# Side-chain swaps in a minibinder against a phage tail assembly chaperone

The target was a tail assembly chaperone from unclassified Caudoviricetes, possibly a single domain of it.

Target sequence: MAKTFATFELADGTVHTDVRITLQDKLQHERTARAKNWDIEKEAFRTTAFWAWHAGKREGLHDLTWEQFEETAVDAAVYSPEEDDEEPGSAEGLAQS

Starting binder sequence: MSKMERRILFIIMQMNPGIAEAALRDFERAVREGDFKGLERKLVREYERSPSPILRLQLRRIIRILRQ

Binding was never measured; all structures and outcomes here came from computational prediction.

## Q14K

The interaction made by the Q14K variant was predicted to lose strength against the starting design. Q14, in the binder's first helix, had only grazed target A44, F45, T48 and V78. With lysine, no reliable binding pose emerged. A positive charge may have suited these nonpolar and neutral neighbours poorly, and the swap was dropped.

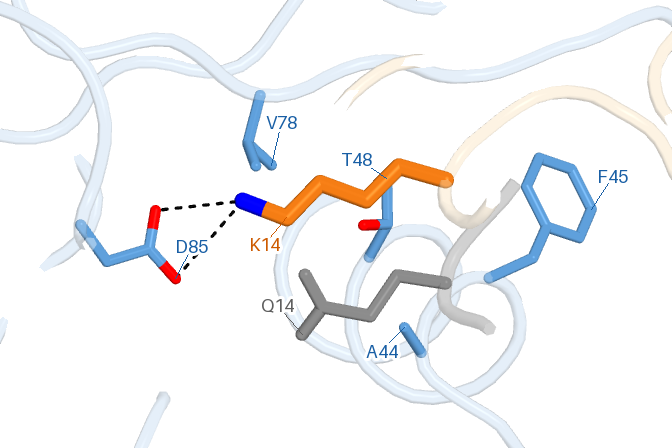
Q14K near target A44, F45, T48, V78 and D85, with the old side chain gray, the new one orange and target residues blue. Dashes in these pictures mark polar contacts in a single prediction; the text counts only contacts that most of the models share.

## I54V

For I54V, the prediction was an improvement on the starting design. I54, in the binder's fourth helix, had rested on target strand residues T7, F8, E9, D75 and A76. Valine, shorter by a carbon, gave up E9, kept the rest and added A77, while binder P53 came to lie against target V15. The smaller side chain probably let the helix settle better onto the strands. This variant became the current lead.

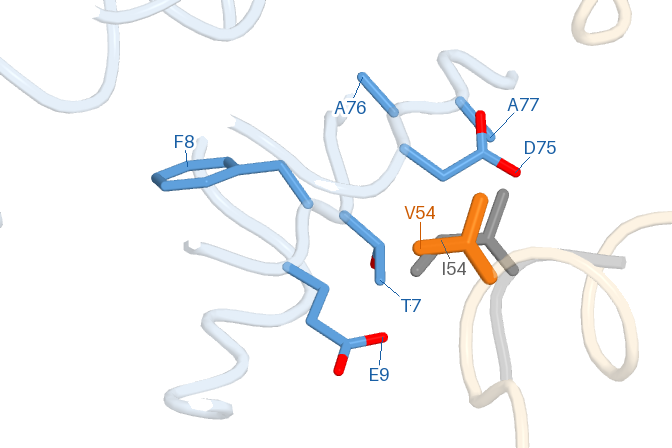
I54V beside target T7, F8, E9, D75, A76 and A77.

## L57V

In the modelled complex, the L57V variant bound more favorably than the current lead. Binder position 57 lay a helical turn beyond V54, and both leucine and valine leaned on target Y79. That shared contact did not explain the gain, although a compact hydrophobic group may again have fitted the strand surface better. V57 was carried forward.

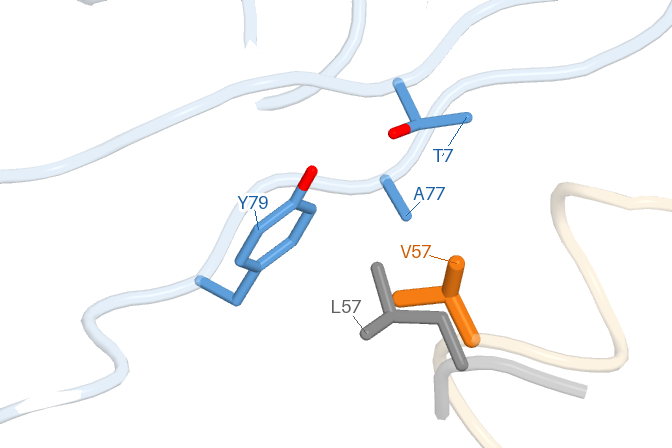
L57V with target T7, A77 and Y79.

## V54I

The swap V54I, which restored the original isoleucine, impaired predicted binding. The longer side chain reached target E9 again while keeping valine's contacts with T7, F8, D75, A76 and A77. Touching more of the target thus brought no benefit, perhaps because the added bulk crowded the site. The current lead kept valine.

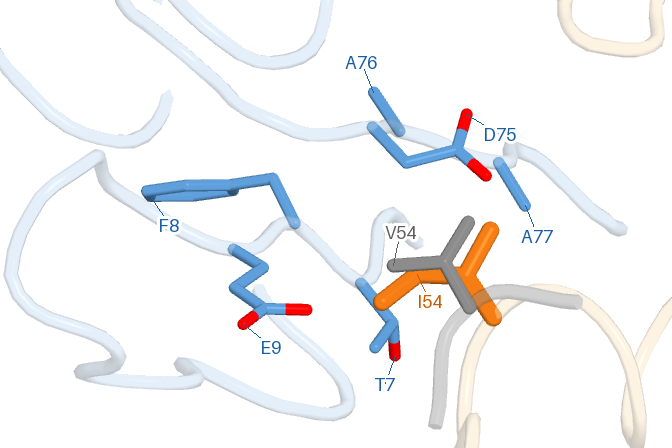
V54I among target T7, F8, E9, D75, A76 and A77.

## R7H

The R7H variant was expected to bind more strongly than the current lead. From the binder's first helix, R7 had made a hydrogen bond to the backbone of target D84. Histidine both hydrogen-bonded to D84 and packed against it. Its short, fairly rigid ring may have held that residue more snugly than the flexible arginine, outweighing the loss of a full positive charge. H7 joined the current lead.

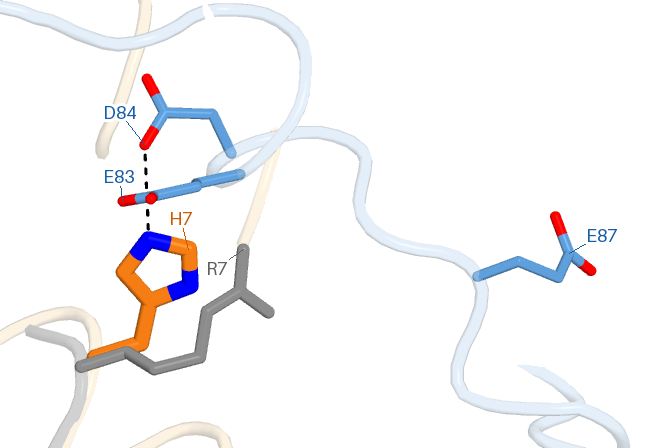
R7H near target E83, D84 and E87.

## M15F

The modelled interaction of the M15F variant lost a great deal of strength against the current lead. M15, in the loop after the binder's first helix, had merely brushed target F45, and phenylalanine did no more. Aromatic rings can pack well together, but no close pairing appeared here. The contacts left the size of the loss unexplained, and methionine stayed.

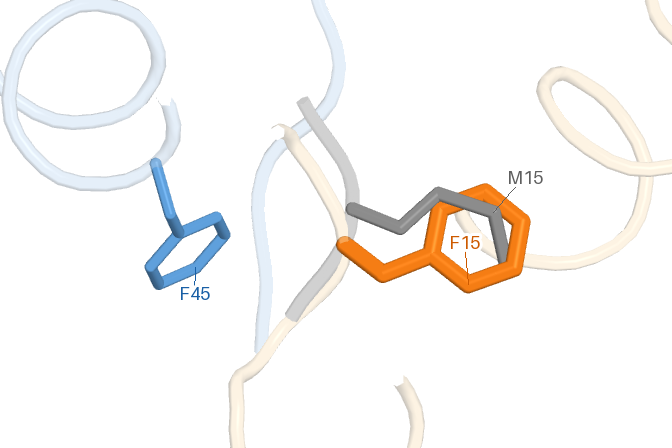
M15F next to target F45.

## S2Y and H7Q

For S2Y and H7Q together, the prediction was a large regression from the current lead. Position 2, at the binder's N-terminus, made no lasting target contact as serine or tyrosine. Glutamine at binder position 7 lost histidine's hydrogen bond and packing with target D84, and the binder shifted on the target. Losing that attachment was a plausible cause, but neither swap was tested alone. Both were discarded.

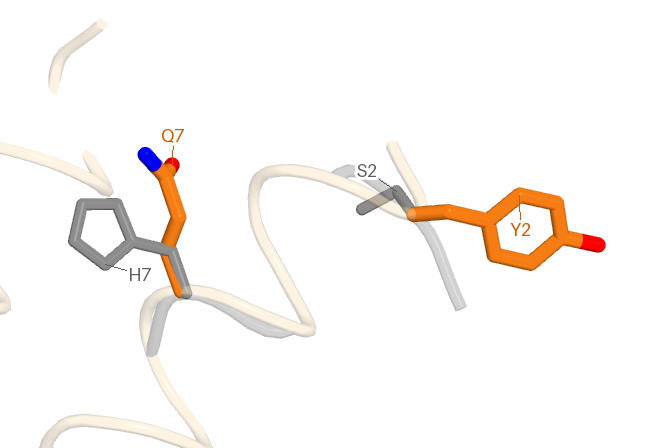
S2Y and H7Q, with the old binder laid onto the new pose and no target residue close enough to draw.

## V54I with H7 in place

When V54I was modelled again, now in the binder carrying H7, it bound far less favorably than the current lead. As before, isoleucine added target E9 to the contacts with T7, F8, D75, A76 and A77. Those contacts did not explain why the penalty was larger this time. Valine had now been preferred in three backgrounds, and it was retained.

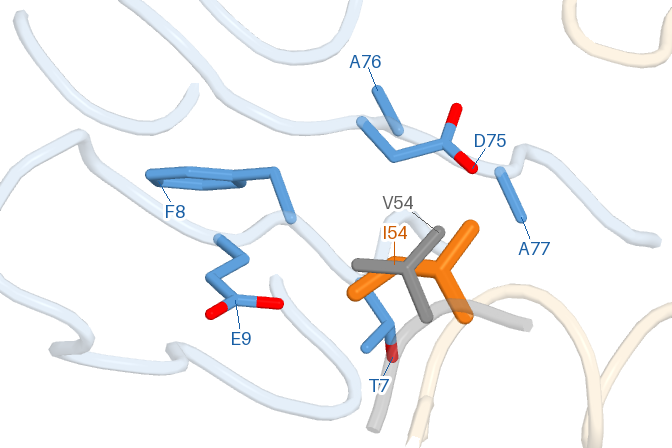
V54I against target T7, F8, E9, D75, A76 and A77.

## Q68M

The swap Q68M improved predicted binding. Glutamine at the binder's C-terminus had found no stable partner on the target, whereas methionine lay against target D85 and E87. Acidic residues have nonpolar carbons behind their charged tips, and a flexible methionine can rest along these, which may have extended the interface. The variant became the current lead.

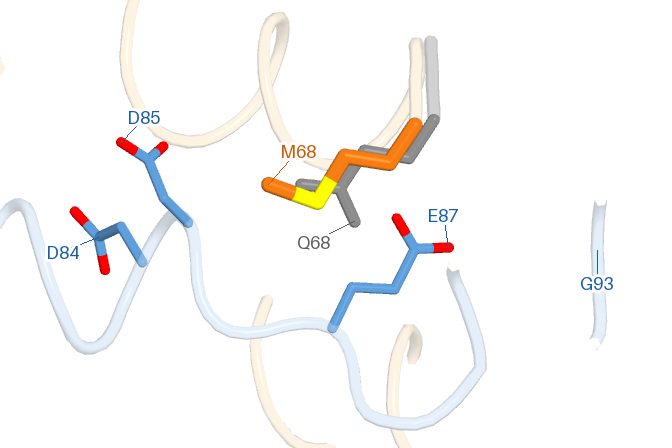
Q68M near target D84, D85, E87 and G93.

## R61S

The R61S variant was expected to bind far less strongly than the current lead. R61, in the binder's fourth helix, had hydrogen-bonded to the backbone of target V78, packed against Y79 and D84, and formed a salt bridge with D84. With serine, the complex could not be modelled with confidence. Serine had neither the reach nor the charge to link the target's strand to its acidic stretch, which probably explained the loss. Arginine stayed.

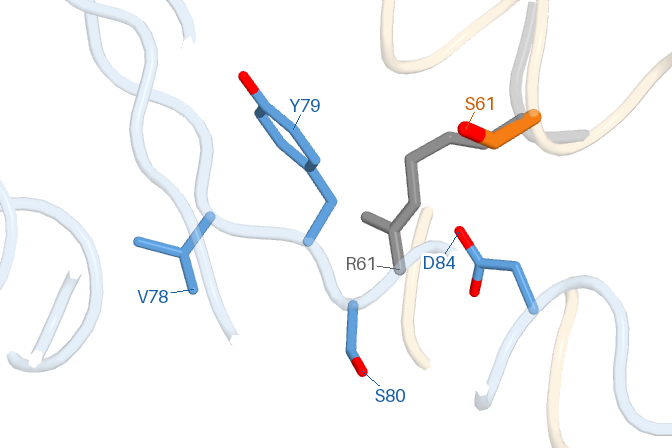
R61S laid onto the earlier design's pose, with target V78, Y79, S80 and D84.

## P17D

The interaction made by the P17D variant was predicted to weaken sharply against the current lead. P17, at the start of the binder's second helix, had packed against target F45. Aspartate made no persistent contact, and binder N16 lost its hold on F45 as well. Proline offers an aromatic ring a nonpolar surface and also restrains the backbone, and aspartate probably failed in both roles. The swap was rejected.

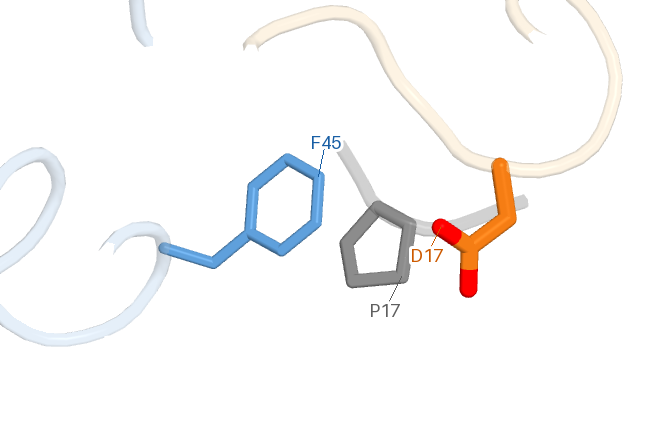
P17D beside target F45.

## Q58M

For Q58M, the computed result was a steep regression from the current lead. Both glutamine and methionine at this position in the binder's fourth helix packed against target A77, so the contacts did not account for the difference. A more hydrophobic side chain was evidently no help here, even opposite an alanine. The current lead was unchanged.

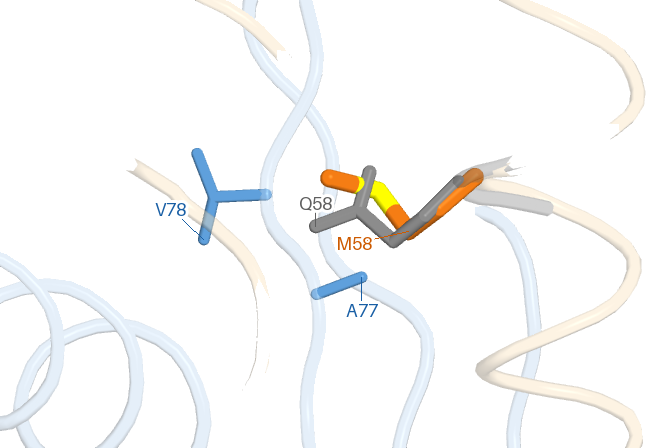
Q58M with target A77 and V78.

## R64A

In the predicted complex, the R64A variant bound much less favorably than the current lead. R64, near the end of the binder's fourth helix, had been forming a salt bridge with target D85. Alanine removed the charge and nearly all of the side chain, and no dependable pose remained. This suggested that the ion pair helped position the binder, and R64 was kept.

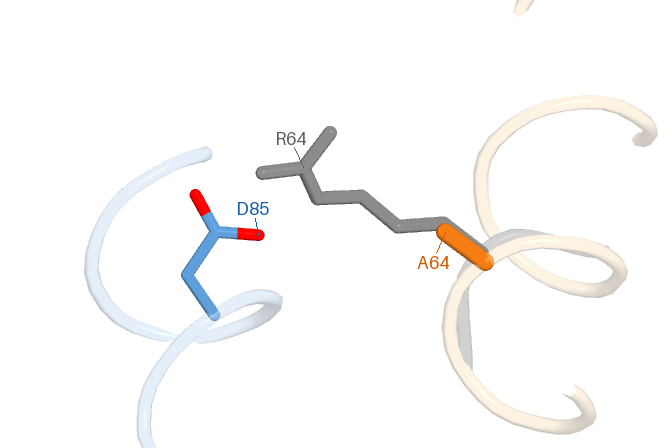
R64A laid onto the earlier design's pose, with target D85.

## R61K

The swap R61K severely impaired predicted binding. Arginine had engaged the target's V78 backbone, Y79 and D84, whereas lysine yielded no trustworthy pose despite keeping the positive charge. Taken with the serine result, this implied a need for arginine's length and its flat guanidinium group, which can donate hydrogen bonds in several directions at once. The current lead kept R61.

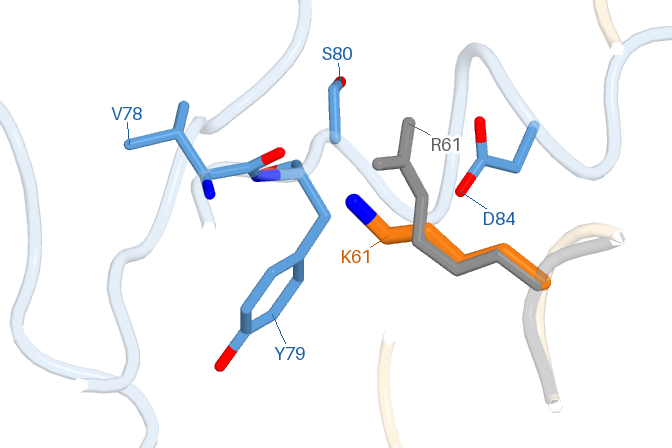
R61K laid onto the earlier design's pose, with target V78, Y79, S80 and D84.

## Q14L

The Q14L variant was expected to bind less strongly than the current lead. Leucine in the binder's first helix traded glutamine's glancing contacts with target A44, F45, T48 and V78 for firmer packing on A44 alone. Since lysine had also lost ground, the site may have preferred a neutral polar group to a charged or hydrophobic one. Glutamine remained.

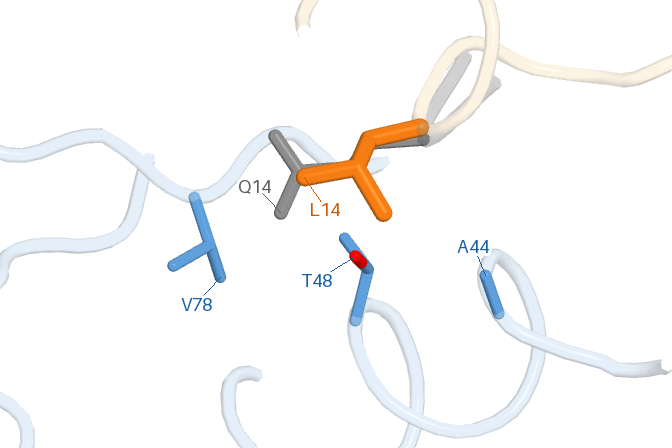
Q14L near target A44, T48 and V78.

## R64Y

The modelled interaction of the R64Y variant fell far below that of the current lead. Binder R64 had paired with target D85, and tyrosine, like alanine, left the binding pose uncertain. Bulk and a hydroxyl group apparently could not substitute for the salt bridge, which pointed to charge as the missing feature in both variants. The swap was set aside.

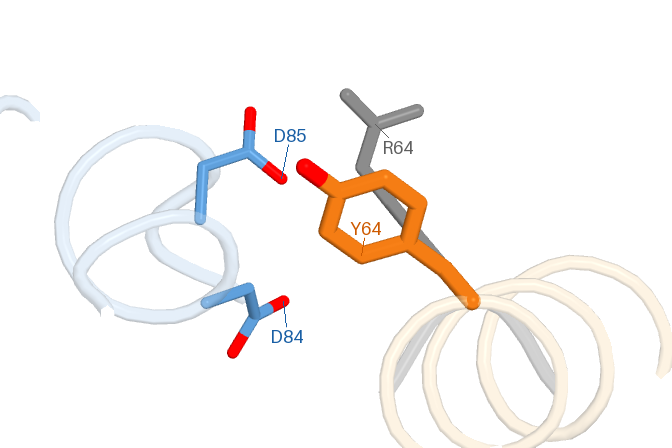
R64Y laid onto the earlier design's pose, with target D84 and D85.

## Y47E and Q58N

For Y47E and Q58N together, the prediction was an improvement on the current lead. Position 47, in the binder's third helix, had no sustained target contact before or after. At binder position 58, the shorter asparagine only skimmed target A77, where glutamine had packed. The swaps may have eased crowding or acted through the binder's own fold, but the contacts did not explain the gain, and neither could be credited alone. Both were carried forward.

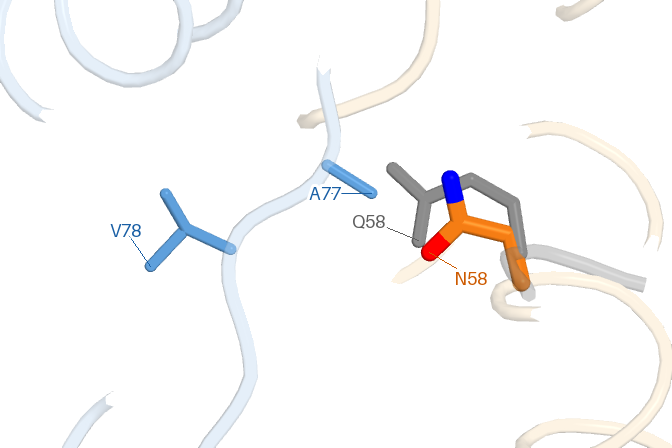
Q58N, from the variant that also carried Y47E, beside target A77 and V78.

## N16D

In the modelled complex, the N16D variant bound less favorably than the current lead. Aspartate, in the loop between the binder's first two helices, packed against target F45 as asparagine had, but it brought a negative charge close to target D75. The two side chains have nearly the same shape, so repulsion was the likely cause. New packing of binder R64 against target D85 did not compensate, and asparagine stayed.

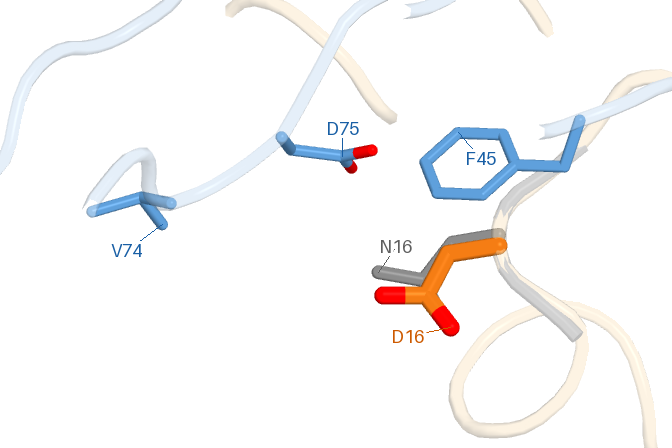
N16D with target F45, V74 and D75.

## What the target wanted from a binder

The best design carried R7H, Y47E, I54V, L57V, Q58N and Q68M. It was predicted to bind far better than the starting design, with a confidently modelled interface.

Final binder sequence: MSKMERHILFIIMQMNPGIAEAALRDFERAVREGDFKGLERKLVREEERSPSPVLRVNLRRIIRILRM

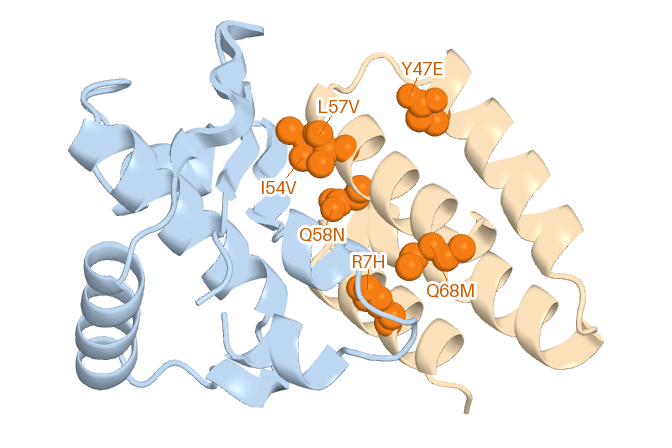
The whole final complex, with the target pale blue, the binder pale orange and side chains that differ from the start as orange spheres.

Against the target's acidic stretch, the predictions favored arginine at binder positions 61 and 64. R61 linked target D84 to Y79 and the V78 backbone, and even lysine could not replace it. R64 paired with target D85, where uncharged substitutes fared badly. Nearby, histidine was preferred at binder position 7, hydrogen-bonding to target D84 and packing against D84 and L94. Methionine was preferred at position 68, lying finally against target D85 and P88. Binder K3 and M4 also rested on target P88, but were never varied.

On the target's strands, the predictions favored compact hydrophobic side chains. Binder V54 covered target T7, F8 and D75 to A77, and V57 met T7 and Y79, with P53 alongside on target V15. The larger isoleucine at 54 and leucine at 57 were disfavored, as was methionine at 58. Asparagine at 58 was supported only in company with E47.

Around target F45, the predictions favored the original binder residues: N16 and P17 for packing, and Q14 and M15 at the margin. They argued against aspartate at 16 or 17, lysine or leucine at 14, and phenylalanine at 15.